Antibody Fv variants against a Planctomycetota acyl carrier protein

A surface crowded with carboxylates is hard to bind, because each one a binder covers loses water and needs a polar partner in return. The target here, an acyl carrier protein from Planctomycetota, poses that problem with glutamate-rich helices, acidic loops and a few hydrophobic side chains among them.

Target sequence: MASVLERVTEIVSEQLGVDKDKITPETSFVTDLGADSLDTVELVMELEEEFDINIPDDAAEKIQTVGQAVDFIEKGQGGE

Starting Fv: VH: QITLKESGPTLVKPTQTLTLTCTVSGFSLTERRVHWIRQPPGKALEWLGVIWGDGRTYYNAAFMSRLTITKDNSKNQVVLTMNNMDPVDTATYYCARRVPLSRFFGYWGQGTLVTVSS VL: DIQMTQSPSSLSASVGDRVTITCKASQDIKYYLAWYQQKPGKAPKLLIYDASNRYTGVPDRFSGSGYGTDFTFTISSLQPEDIATYFCQQARKYPRTFGQGTKLEIK

All structures and outcomes described here are computed predictions, and none has been measured. Residues are numbered sequentially along each chain, not by an antibody scheme. Each variant is made from and compared with the current lead, the best design so far. At first that is the starting Fv, which has no reliable modelled placement on the target.

1. Heavy-chain L101R, in CDR-H3, is expected to hurt. The swap replaces a branched hydrocarbon with a long, positively charged side chain. Neither version docks convincingly, so contacts cannot explain the result, and the starting Fv remains the current lead.

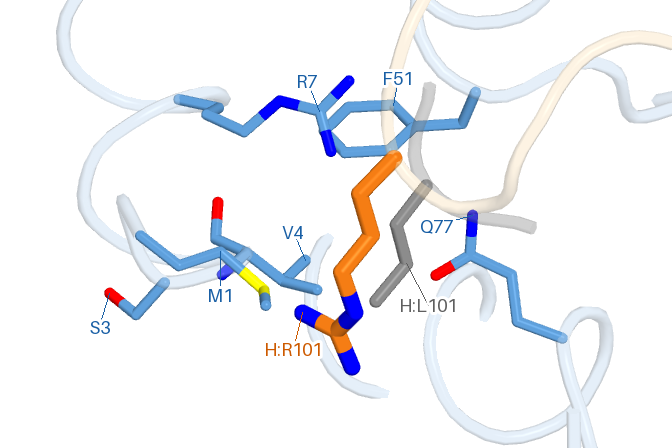
Heavy-chain L101R near target Val4, Arg7, Phe51 and Gln77, with the old side chain in gray, the new one in orange and target residues in blue. Here and below, any dashes link polar atoms that lie close in one sampled model; the text follows the consensus of the predictions, so the two can differ.

2. Light-chain N53R in CDR-L2 and Y94F in CDR-L3 are together expected to hurt. One adds a positive charge and the other removes a hydroxyl. With the placement still uncertain, neither swap can be singled out, and both are dropped.

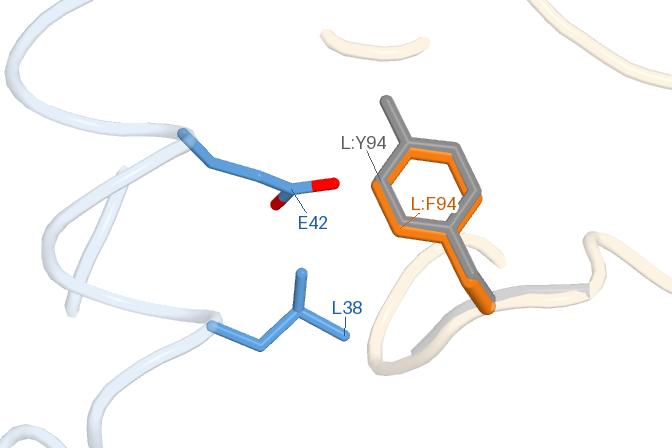
Light-chain Y94F with target Leu38 and Glu42, the old binder superimposed on the new pose.

3. Heavy-chain L101M is expected to help. The Fv now takes a well-defined position, with Met101 resting against target Val4, Phe51 and Gln77 and making a backbone hydrogen bond to target Arg7. Flexible, unbranched methionine plausibly fits this partly nonpolar patch better than leucine, whereas arginine would bring a like charge near target Arg7. This variant becomes the current lead.

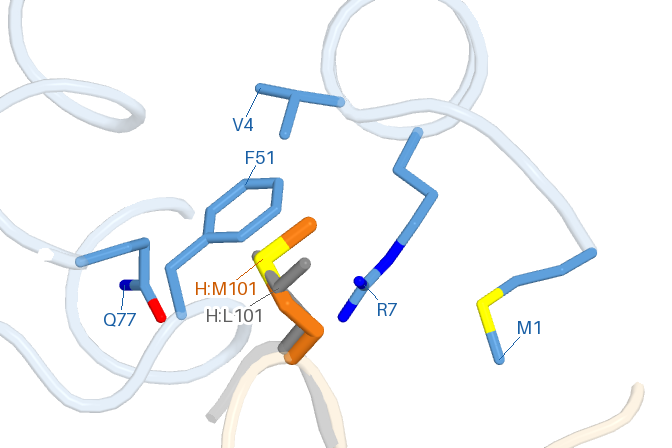
Heavy-chain L101M among target Met1, Val4, Arg7, Phe51 and Gln77.

4. Little change is expected from heavy-chain P100R in CDR-H3. Proline only grazes target Gln77 and Glu80, while arginine lies against both and hydrogen-bonds to the backbone of target Gly78. Light-chain Lys30 also gains contact with target Glu14. The added contacts bring no clear benefit, perhaps because the target's tail is mobile, and proline stays.

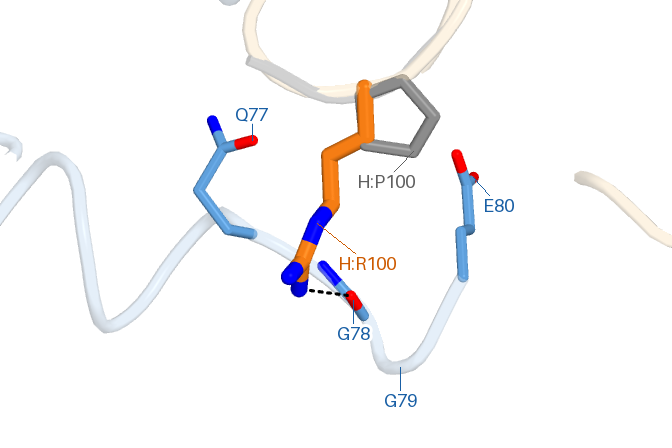
Heavy-chain P100R beside target Gln77, Gly78, Gly79 and Glu80.

5. Heavy-chain R98I, also in CDR-H3, is expected to hurt badly. Arg98 hydrogen-bonds to the backbone of target Glu49 and Glu50, forms a salt bridge with Glu49 and leans on target Asp52. With isoleucine, the complex is no longer modelled reliably. A branched hydrocarbon probably leaves these polar groups without a partner, and the swap is discarded.

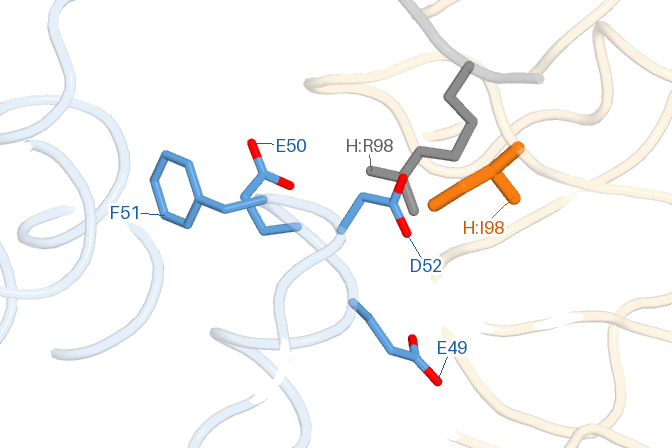
Heavy-chain R98I with target Glu49, Glu50, Phe51 and Asp52.

6. In CDR-H1, heavy-chain E31D is expected to be roughly neutral. Either acid only brushes target Asp52, so shortening the side chain while keeping its charge seems to matter little. The current lead is unchanged.

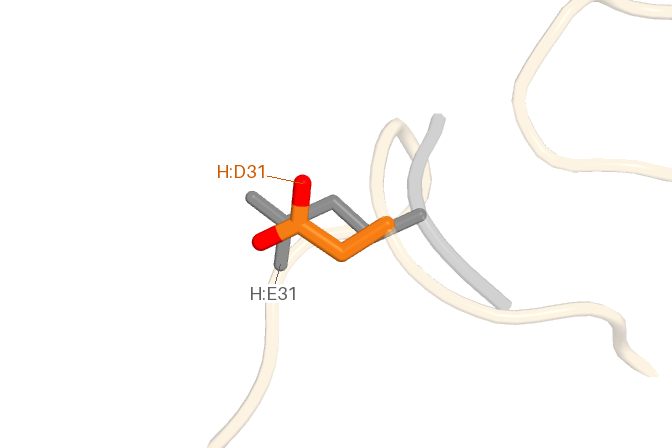
Heavy-chain E31D, with no target residue near enough to be drawn.

7. Combining heavy-chain R56Y in CDR-H2 with R103K in CDR-H3 is expected to hurt severely. In the current lead, Arg56 has only marginal contact with target Glu48 and Asn54, whereas Arg103 forms salt bridges with target Glu46 and Glu50. The variant has no dependable placement. Lysine keeps the charge but lacks arginine's broad hydrogen-bonding group, which may matter, though the effects of the swaps cannot be separated. Neither is kept.

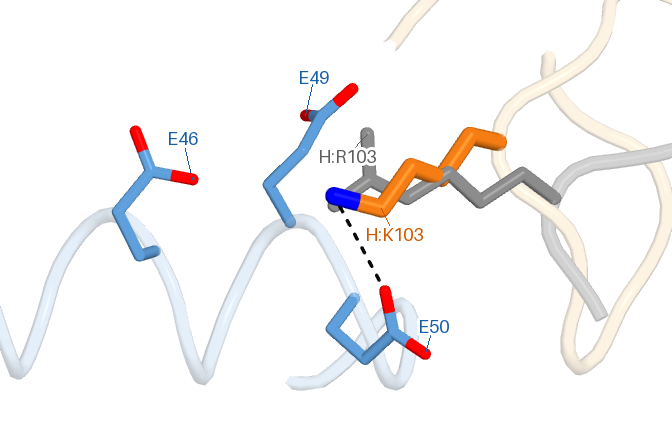
Heavy-chain R103K facing target Glu46, Glu49 and Glu50.

8. Light-chain Y32E, in CDR-L1, is expected to hurt. Tyr32 lies against target Glu50 and hydrogen-bonds to it, and with glutamate in its place the docking becomes uncertain. Repulsion between neighbouring carboxylates is a likely cause. Tyrosine stays.

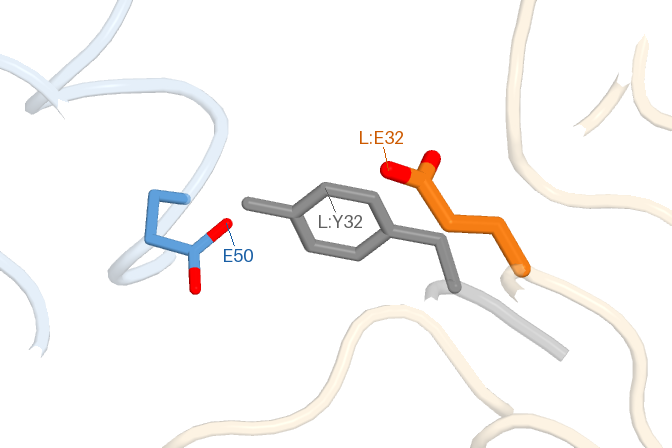
Light-chain Y32E next to target Glu50.

9. The light-chain pair Y31Q and Y32N is expected to make little difference. Tyr31 skims target Arg7 and Glu50, and Tyr32 bonds to Glu50, but neither replacement keeps a consistent contact. Heavy-chain Arg98 also loses its hydrogen bond to the target Glu50 backbone. The rings appear dispensable in this combination, suggesting that the trouble with Y32E is the added charge. The current lead stands.

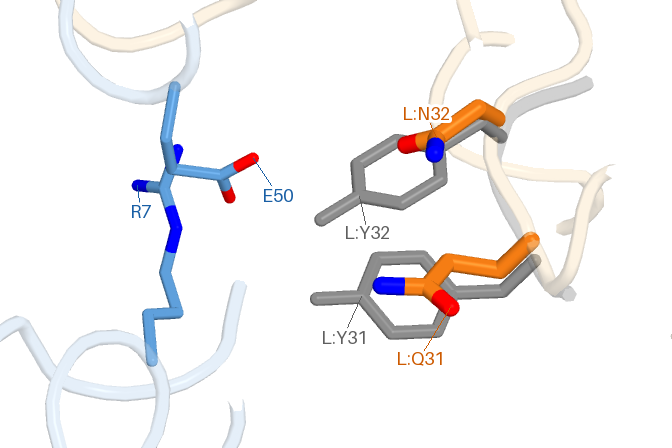
Light-chain Y31Q and Y32N with target Arg7 and Glu50.

10. Heavy-chain R97N, at the base of CDR-H3, is expected to hurt a great deal. Arg97 forms a salt bridge with the target's last residue, Glu80, and the asparagine variant cannot be placed with confidence. A short, neutral amide probably lacks both the reach and the charge for that pairing, so arginine is retained.

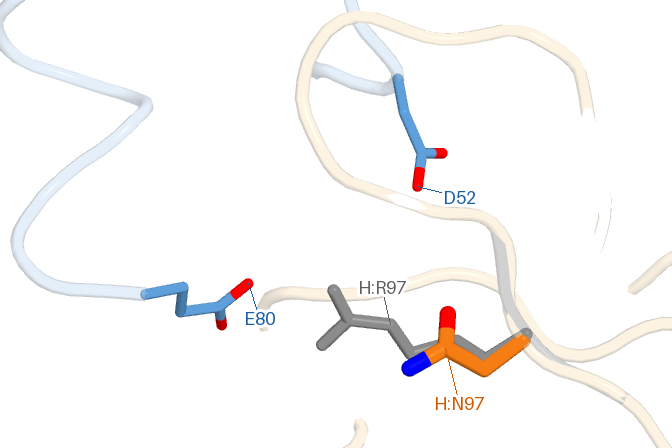
Heavy-chain R97N with target Asp52 and Glu80, the variant superimposed on the earlier design's pose.

11. Heavy-chain R103Q is expected to hurt sharply. Arg103 pairs with target Glu46 and Glu50 while lying along the latter, and with glutamine no clear binding geometry emerges. Glutamine can donate hydrogen bonds but cannot offset the acids' charge, which may explain the loss. The swap is dropped.

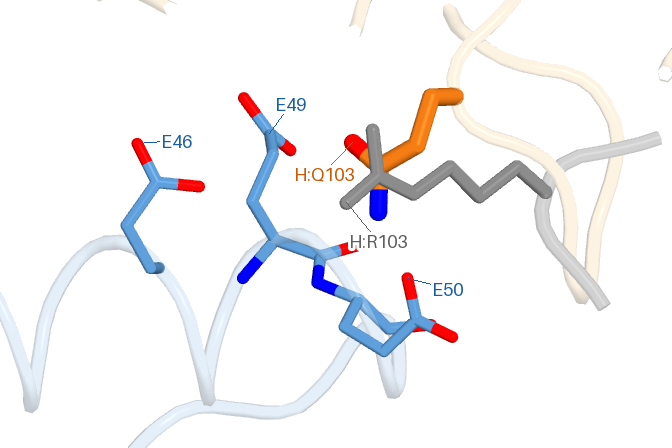
Heavy-chain R103Q near target Glu46, Glu49 and Glu50.

12. Heavy-chain R98N is expected to help greatly. Asparagine gives up arginine's salt bridge to target Glu49 and its bonds to the target backbone, but stays against target Asp52 and now hydrogen-bonds to it. Heavy-chain Asp54 also comes to rest on target Asn54. Taken with the isoleucine result, this suggests that the position needs polarity, and that a compact amide fits better than a long cation. The variant becomes the current lead, with Met101 carried along.

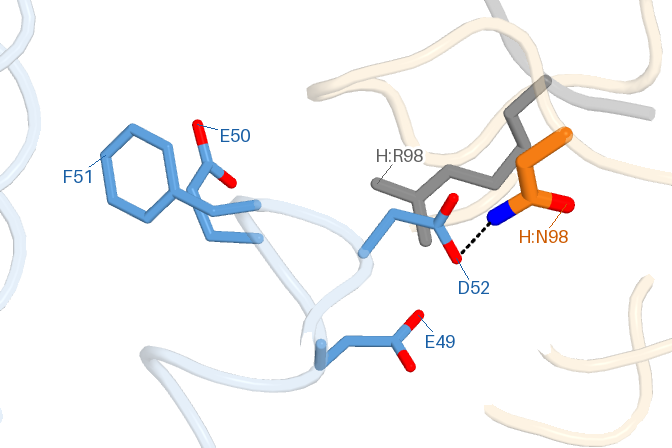
Heavy-chain R98N beside target Glu49, Glu50, Phe51 and Asp52.

13. Heavy-chain R103N is expected to hurt substantially. The salt bridges to target Glu46 and Glu50 disappear, and close packing against target Glu49 and Glu50 dwindles to a graze. Heavy-chain Arg56 loses a hydrogen bond to target Asn54, and closer contact between heavy-chain Pro100 and target Glu80 does not compensate. Position 103 seems to need arginine's reach and charge, and the current lead keeps it.

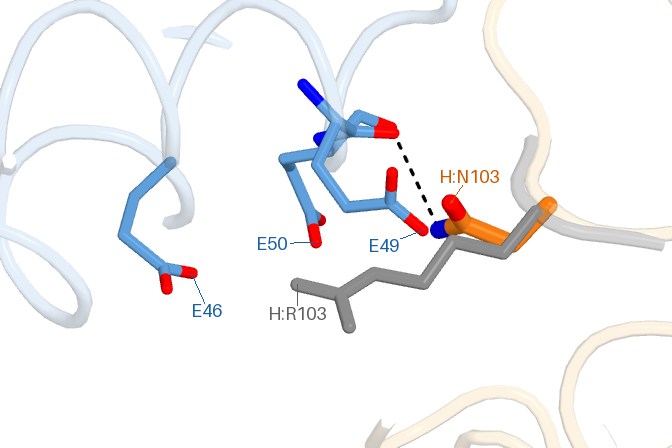
Heavy-chain R103N with target Glu46, Glu49 and Glu50.

14. Together, heavy-chain W52R in CDR-H2 and V99A in CDR-H3 are expected to help. Where tryptophan rests against target Glu48, arginine forms a salt bridge with it, while position 99 only brushes target Asp52 either way. Heavy-chain Thr30 gains a backbone hydrogen bond to target Asn54. In exchange, heavy-chain Asp54 no longer packs against that residue, and heavy-chain Arg56 loses its bonds to target Glu48 and Asn54. Arg52 may be the better-placed partner for Glu48, but neither swap is tested alone. Both pass into the current lead.

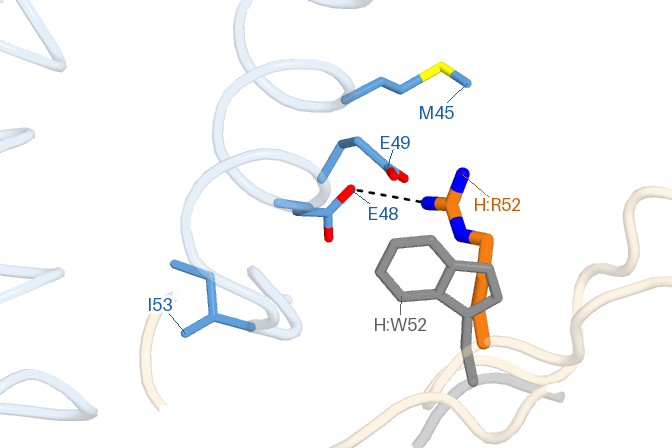
Heavy-chain W52R among target Met45, Glu48, Glu49 and Ile53.

15. Heavy-chain R32Y in CDR-H1 with light-chain R96Y in CDR-L3 is expected to hurt badly. Heavy-chain Arg32 lies against target Asp52 and pairs with target Glu80, while light-chain Arg96 pairs with target Glu49. With tyrosines, the Fv loses its well-defined position. The missing salt bridges are a plausible cause, though each swap's share is unknown. Both are discarded.

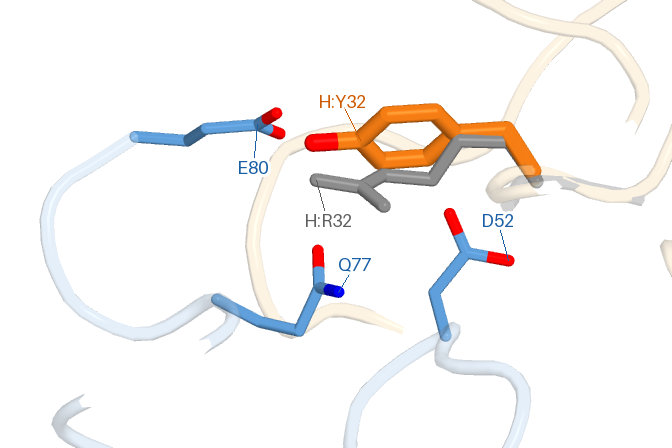
Heavy-chain R32Y with target Asp52, Gln77 and Glu80, the variant superimposed on the earlier design's pose.

The best design overall is variant 14, carrying heavy-chain W52R, R98N, V99A and L101M. It is predicted to be far better than the starting Fv, and its interface is modelled with confidence.

Final Fv: VH: QITLKESGPTLVKPTQTLTLTCTVSGFSLTERRVHWIRQPPGKALEWLGVIRGDGRTYYNAAFMSRLTITKDNSKNQVVLTMNNMDPVDTATYYCARNAPMSRFFGYWGQGTLVTVSS VL: DIQMTQSPSSLSASVGDRVTITCKASQDIKYYLAWYQQKPGKAPKLLIYDASNRYTGVPDRFSGSGYGTDFTFTISSLQPEDIATYFCQQARKYPRTFGQGTKLEIK

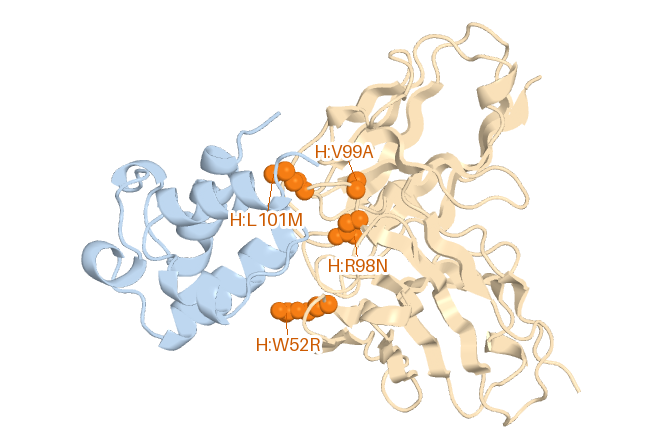
The whole final complex, with the target in pale blue, the binder in pale orange and side chains that differ from the start as orange spheres.

For this target, the predictions favor positive side chains placed to meet particular acids. On the heavy chain, Arg103 pairs with target Glu46 and Glu50, and Arg97 with target Glu80, and single swaps support both. Heavy-chain Arg32 also reaches target Glu80, Arg33 meets target Glu49 and Asp52, and Arg52 meets target Glu48. Light-chain Arg96 and Tyr94 engage target Glu49, while light-chain Lys30 and Arg92 serve the target's Glu10 and Glu14 patch. These further contacts appear in the model but are not tested individually.

Charge is not favored everywhere. Heavy-chain position 98 does best with a small, neutral hydrogen-bonding partner for target Asp52, and position 101 with a flexible hydrophobic side chain against target Phe51 and Gln77. Heavy-chain positions 31 and 100 tolerate the swaps tried. The predictions argue against neutralizing heavy-chain Arg97 or Arg103, putting a branched hydrocarbon at heavy-chain 98 or arginine at 101, and facing target Glu50 with an acid at light-chain 32.